The starting design was a 78-residue minibinder that laid its first and third helices against strands and loops of an Ig-like domain of human obscurin-like protein 1. All structures and binding outcomes described here were computed predictions, not laboratory measurements.

Target sequence: PPVHIVDPREHVFVHAITSECVMLACEVDREDAPVRWYKDGQEVEESDFVVLENEGPHRRLVLPATQPSDGGEFQCVAGDECAYFTVTIT

Starting design: SLAGEIRRNKNIIRELAAQIAPLVNKARAYLGTGSDAEALPGMSPADKKEYKRLRRELKKALKEFFRVVEADVALEQQ

Modelled complex:
Amino acid sequence: PPVHIVDPREHVFVHAITSECVMLACEVDREDAPVRWYKDGQEVEESDFVVLENEGPHRRLVLPATQPSDGGEFQCVAGDECAYFTVTIT
Amino acid sequence: SLAGEIRRNKNIIRELAAQIAPLVNKARAYLGTGSDAEALPGMSPADKKEYKRLRRELKKALKEFFRVVEADVALEQQ
């Protein structure tokens, strides 16, 4: 059966200051559903600067200490559904 | 109260983020714009040792950060 994104249901806009921690959160309707995260069309790879975390139905992308270049257009993709985040770091 | 507990968790999360940020910035100085795989081969043995120490400390701090986030999410859904 197809997976659905329960939250967010609308495009999310995040504004943060350099060095602040930013967390993007997506909730899916099945705890076993994988997601893919994208930034500006490129699949995100986990690193010390970009942390991906799954807990129950929650899917999170954390930017622990942001720089302006960490901003951009982010997507959480679950099956055929997508959640959109615009992140601005100043 | 529930609101008080949520506020307390939010403060703890903020404090953990403040501890995490300098660890990330120090680790970033070793990597530049590259990934672990791109940067590690070019590091001196001393730099590799310090970077790996920073990474372990960062992972421990992030684990605690997420534990409190999950506790707070659970409170907010009551």

On helix 1, Val24, Arg28 and Leu31 gathered around target Phe49, and Arg28 formed a salt bridge with target Asp70. On helix 3, Phe65, Phe66 and Val69 covered a patch including target Cys21, Met23 and Val62. Each design below was made from the template, the best design up to that point.

## Design 1

A21Y, V24M and L58I together were expected to reduce affinity. Binder Ala21 and Val24 had faced target Pro64 and Ala65, where larger side chains may have been crowded. The new complex could not be modelled reliably, so this remained conjecture.

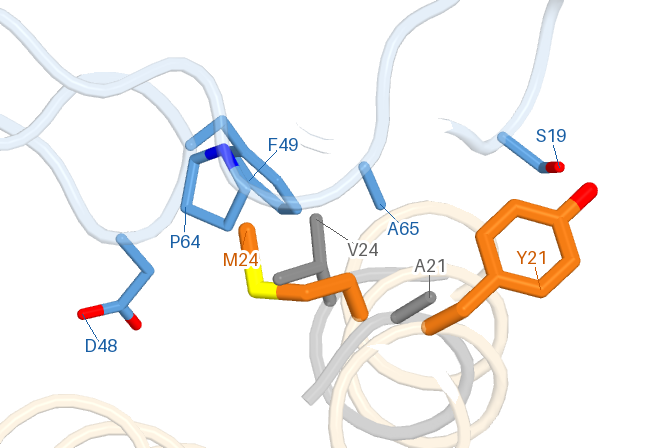
V24M and A21Y near target Phe49, Pro64 and Ala65, with old side chains gray, new ones orange and target residues blue. Here and below, any dashes link polar atoms that lie close in one sampled model; the description keeps to bonds found in a majority of the models.

## Design 2

With N25E, L62M and A71E, predicted affinity fell. Binder Leu62 had rested on target Val51, while the other two positions had made little contact. Added negative charge may have suited this acidic surface poorly, but no dependable binding geometry emerged.

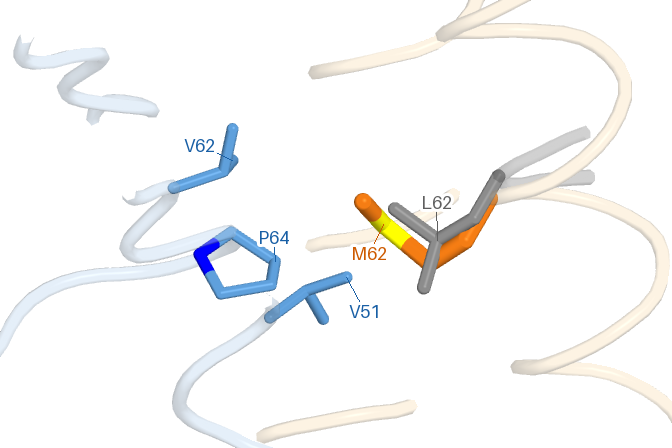
L62M beside target Val51, Val62 and Pro64.

## Design 3

The mutations A27L, R55K, F65E and F66K were expected to lower affinity. Charged groups replaced the binder rings that had covered target Cys21, Val51 and Val62, plausibly sacrificing nonpolar contact. The binder's placement was uncertain.

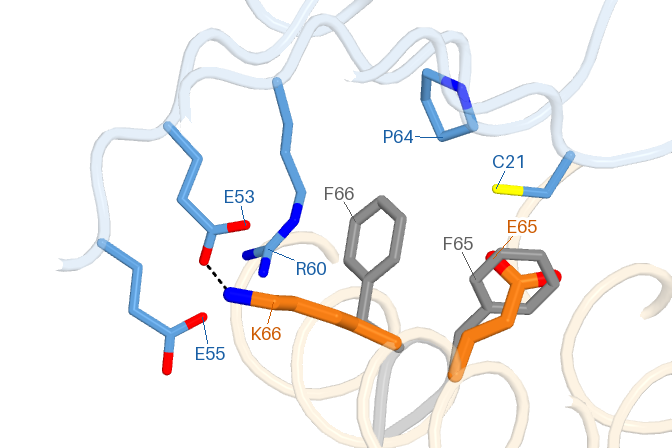
F66K and F65E near target Cys21, Glu53 and Arg60, with the old binder overlaid on the new pose.

## Design 4

A17Y, R28T, F65L and E70D left expected affinity about the same. Threonine could not reproduce the salt bridge from binder Arg28 to target Asp70, and without a trustworthy pose the lack of a penalty went unexplained.

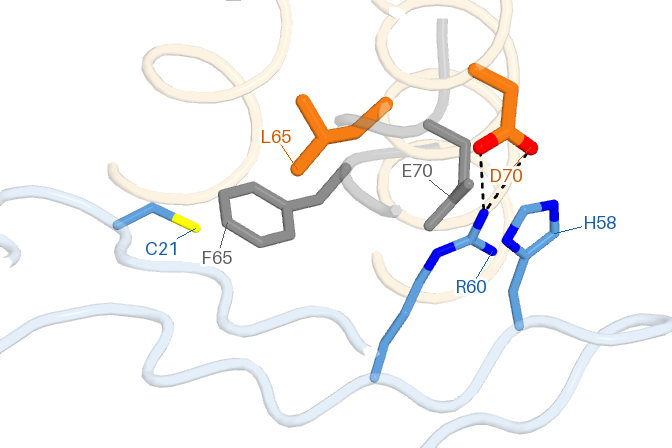
E70D and F65L near target Cys21, His58 and Arg60, with the old binder overlaid on the new pose.

## Design 5

Combining Y51V, R55H, F65D and V73L made little difference to predicted affinity. The binder lost the Tyr51 hydroxyl, a hydrogen-bond partner for target Asp48, as well as the Phe65 ring. The model was too uncertain to show why this was tolerated, and the starting design remained the template.

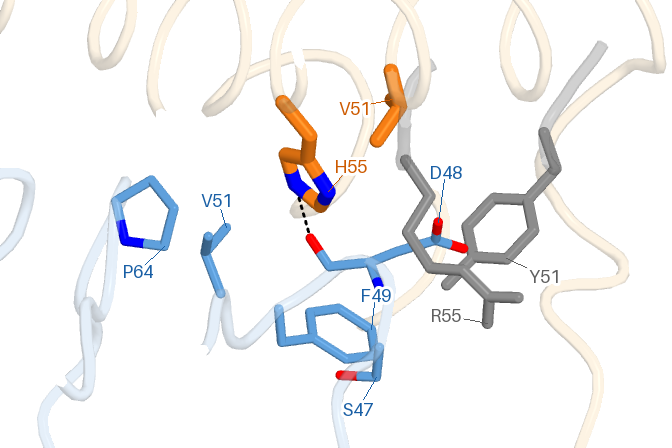
R55H and Y51V near target Asp48 and Phe49, with the old binder overlaid on the new pose.

## Design 6

A27M, D36E, F65W and Q77R were expected to enhance affinity greatly. Binder Met27 lay against target Asp48 and Phe49, which alanine had only grazed, and Trp65 extended its position's reach to target Met23. Binder Glu36 hydrogen-bonded to the backbone of target Asp48 despite their like charges, while Arg77 gained a salt bridge to target Glu27. Longer side chains apparently closed gaps, though none could be credited alone. This design became the template.

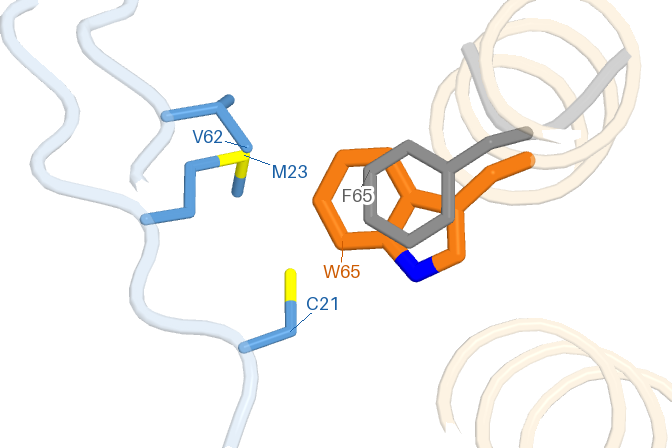
F65W against target Cys21, Met23 and Val62.

## Design 7

R55K, W65F and E70N raised predicted affinity and were carried forward. Binder Glu70 had paired with target Arg60 but sat near the acidic target Glu55. Neutral Asn70 hydrogen-bonded to target Glu53 and Arg60, probably easing repulsion. Binder Lys55 preserved a salt bridge to target Asp48, and the restored Phe65 kept contact with target Cys21.

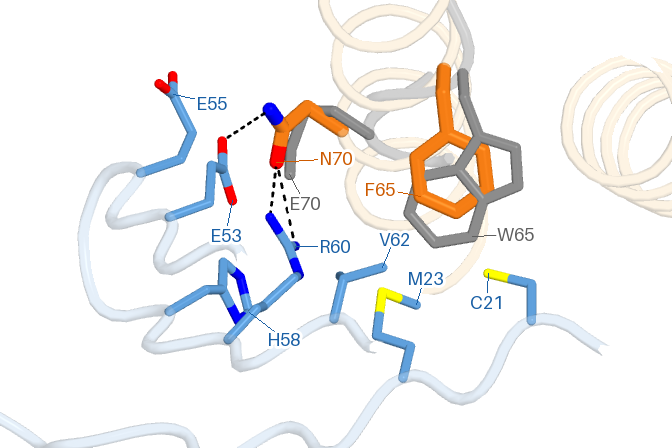
E70N and W65F with target Cys21, Glu53, Glu55 and Arg60.

## Design 8

For V24L, R28W and V73W, the expected result was a large reduction in affinity. Tryptophan lacked the charge with which binder Arg28 had engaged target Asp70, and Leu24 added bulk where valine had met target Phe49. Either might have mattered, but the binder could not be placed with confidence.

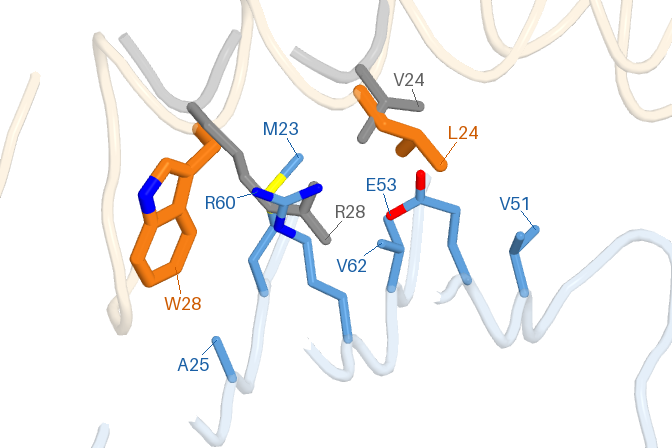
R28W and V24L near target Met23, Val51 and Val62, with the old binder overlaid on the new pose.

## Design 9

A21T, N25Q, G34L and E76Q were expected to reduce affinity sharply. Binder Asn25 had hydrogen-bonded to target Ser19, with Ala21 close by, whereas Gly34 and Glu76 had no lasting target contact. Losing a loop glycine might also have strained the binder, although the unreliable pose left the cause open.

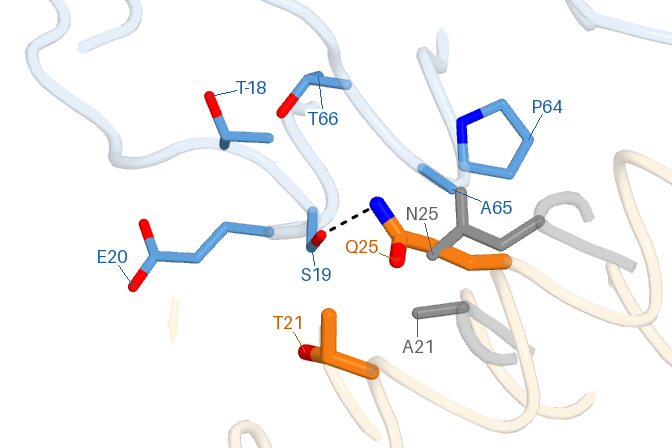
N25Q and A21T beside target Ser19, Pro64 and Ala65.

## Design 10

After V24M, F65I, V69D and N70H, predicted affinity dropped steeply. Binder Val69 had leaned on target Met23 and Arg60, and partly burying an aspartate there could have been costly. All four mutations altered contact residues, however, and no credible pose separated their effects.

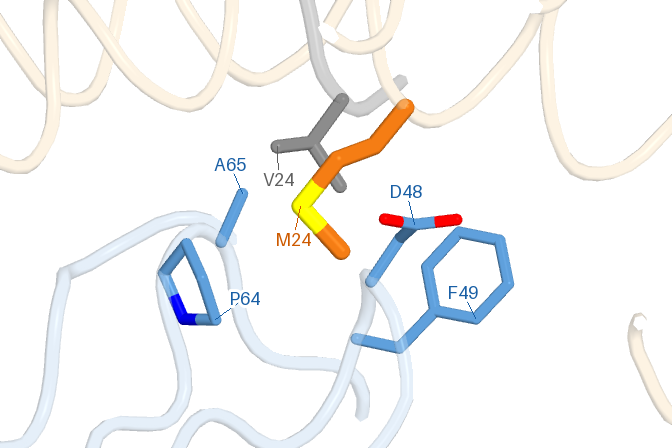
V24M near target Asp48, Phe49, Pro64 and Ala65.

## Design 11

The pair N25Q and Y30K was expected to reduce affinity. Binder Gln25 lost the hydrogen bond that asparagine had made to target Ser19, suggesting that the amide's reach mattered. Binder position 30 had no steady target contact before or after, but the pose shifted, and an indirect effect remained possible.

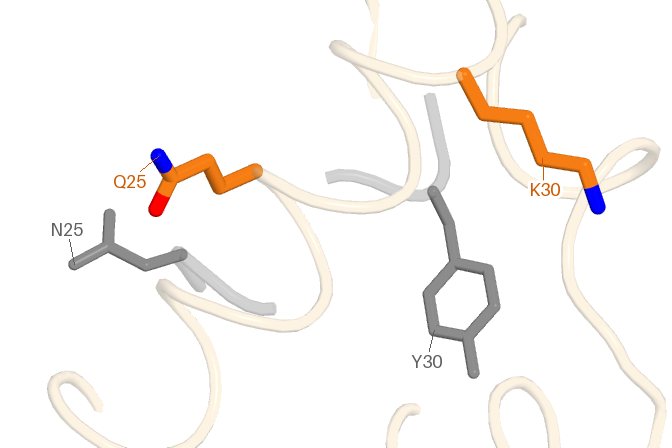
N25Q and Y30K, with the old binder overlaid on the new pose.

## Design 12

A21I, V24W, M27Y and K55Y brought a large loss of expected affinity. Binder Ile21 and Trp24 both contacted the target, but Tyr27 lost touch with it, and Tyr55 offered target Asp48 a hydrogen bond in place of a salt bridge. The binder shifted, perhaps to accommodate the bulk, and its Arg28 lost a hydrogen bond to the backbone of target Ala65.

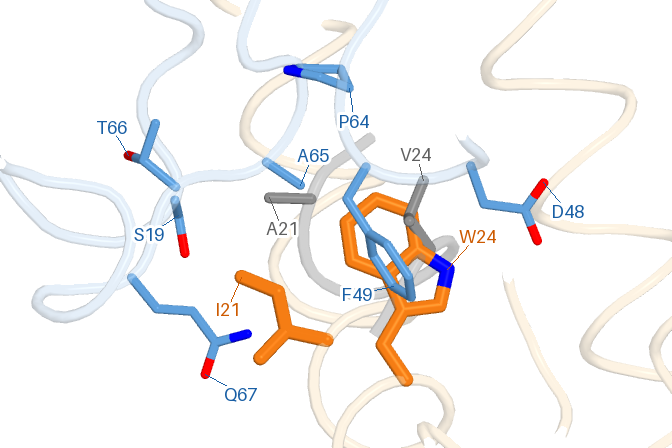
V24W and A21I near target Phe49, Ala65 and Gln67, with the old binder overlaid on the new pose.

## Design 13

Together, A21S, F65I and N70E were expected to reduce affinity greatly. Binder Ile65 left target Cys21 and only brushed target Met23. Binder Glu70 regained its salt bridge to target Arg60, but probably suffered repulsion from target Glu53 and Glu55. The salt bridge from binder Arg28 to target Asp70 also disappeared.

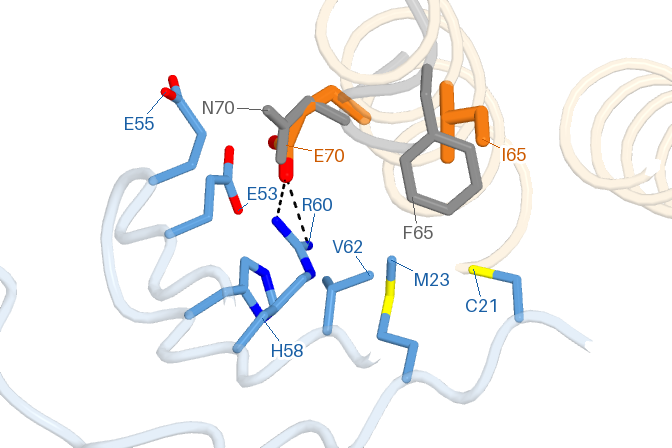
N70E and F65I with target Cys21, Met23, Glu53, Glu55 and Arg60.

## Design 14

With I20M, P22A and E76K, predicted affinity was essentially unchanged, and the template was kept. Binder positions 22 and 76 stayed out of the interface, while Met20 met target Pro64 more lightly than isoleucine had. Binder Arg28 again lost its salt bridge, suggesting that this pairing was not indispensable.

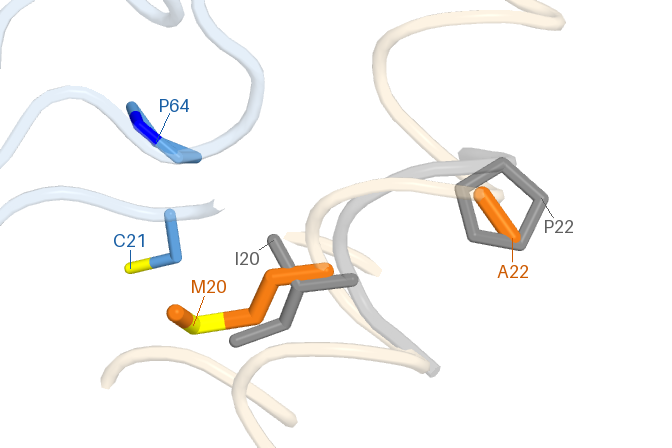
I20M and P22A with target Cys21 and Pro64.

## Design 15

L58Y and N70R were expected to enhance affinity slightly, and both entered the template. Binder Tyr58 kept leucine's contact with target Asp48, added a hydrogen bond to its backbone and reached target Pro64. Binder Arg70 traded asparagine's hydrogen bonds for a salt bridge to target Glu53, an exchange that may have limited the net gain.

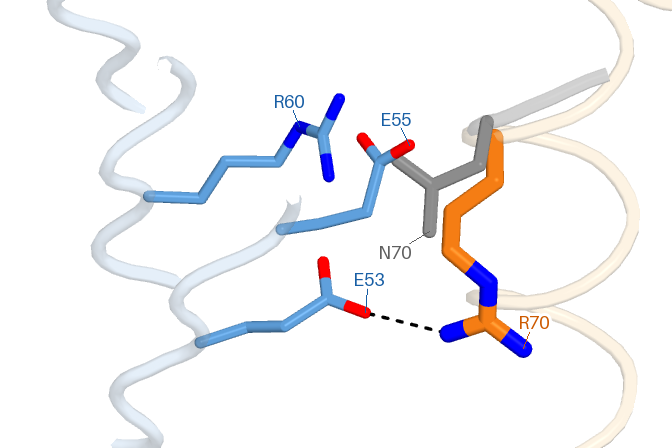
N70R among target Glu53, Glu55 and Arg60.

## Design 16

Y51R and V69Y cut expected affinity substantially. Binder Arg51 gained a salt bridge to target Asp48, and Tyr69 retained valine's contacts with target Met23 and Arg60, so the local contacts did not explain the decline. The larger ring may have displaced its neighbours, since binder Phe65 parted from target Val62 and binder Val73 from target His58.

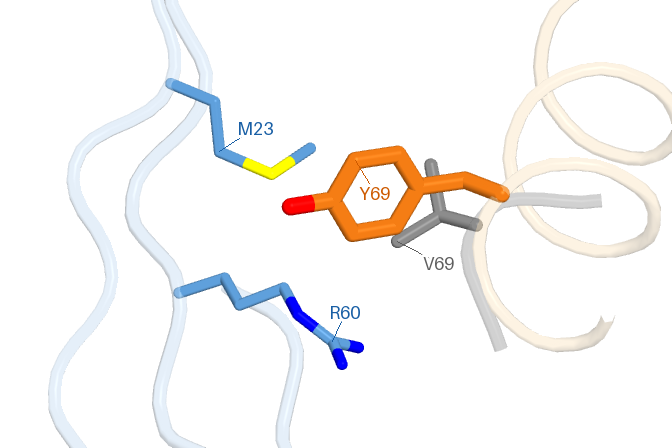
V69Y against target Met23 and Arg60.

## What the target wants

Design 15 was the best overall, with far higher predicted affinity than the start and a confidently modelled interface. It carried A27M, D36E, R55K, L58Y, E70R and Q77R.

Final design: SLAGEIRRNKNIIRELAAQIAPLVNKMRAYLGTGSEAEALPGMSPADKKEYKRLKREYKKALKEFFRVVRADVALERQ

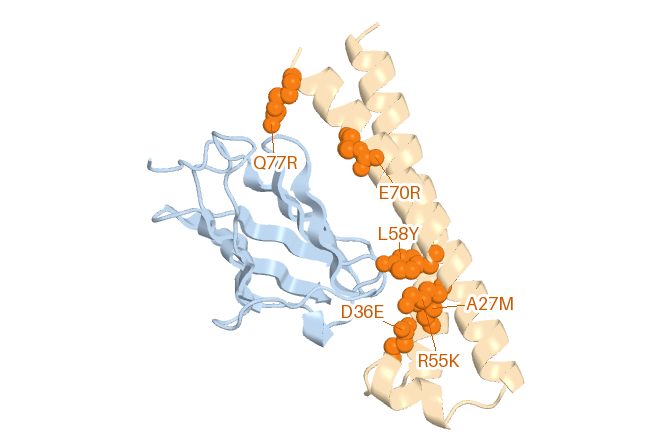
The final complex, with the target pale blue, the binder pale orange and side chains that differ from the start as orange spheres.

The predictions favored two largely nonpolar contact areas. On helix 1, Val24, Arg28 and Leu31 surrounded target Phe49, with Met27 alongside at target Asp48. On helix 3, aromatic residues at 65 and 66 and a compact valine at 69 covered target Cys21, Met23, Val51 and Val62.

Around these areas, the predictions favored positive side chains facing acids: binder Arg28 with target Asp70, Lys55 and Lys59 with target Asp48, Arg70 with target Glu53, and Arg77 with target Glu27. Neutral asparagine also served at binder position 70. Binder Asn25 and Tyr58 supplied hydrogen bonds to target Ser19 and the target Asp48 backbone, respectively.

The predictions argued against enlarging binder Ala21 or Val24, replacing Asn25 or Val69, and placing isoleucine at 65 or an acid at 70. Because every design combined several mutations, each of these preferences was an inference rather than an isolated effect.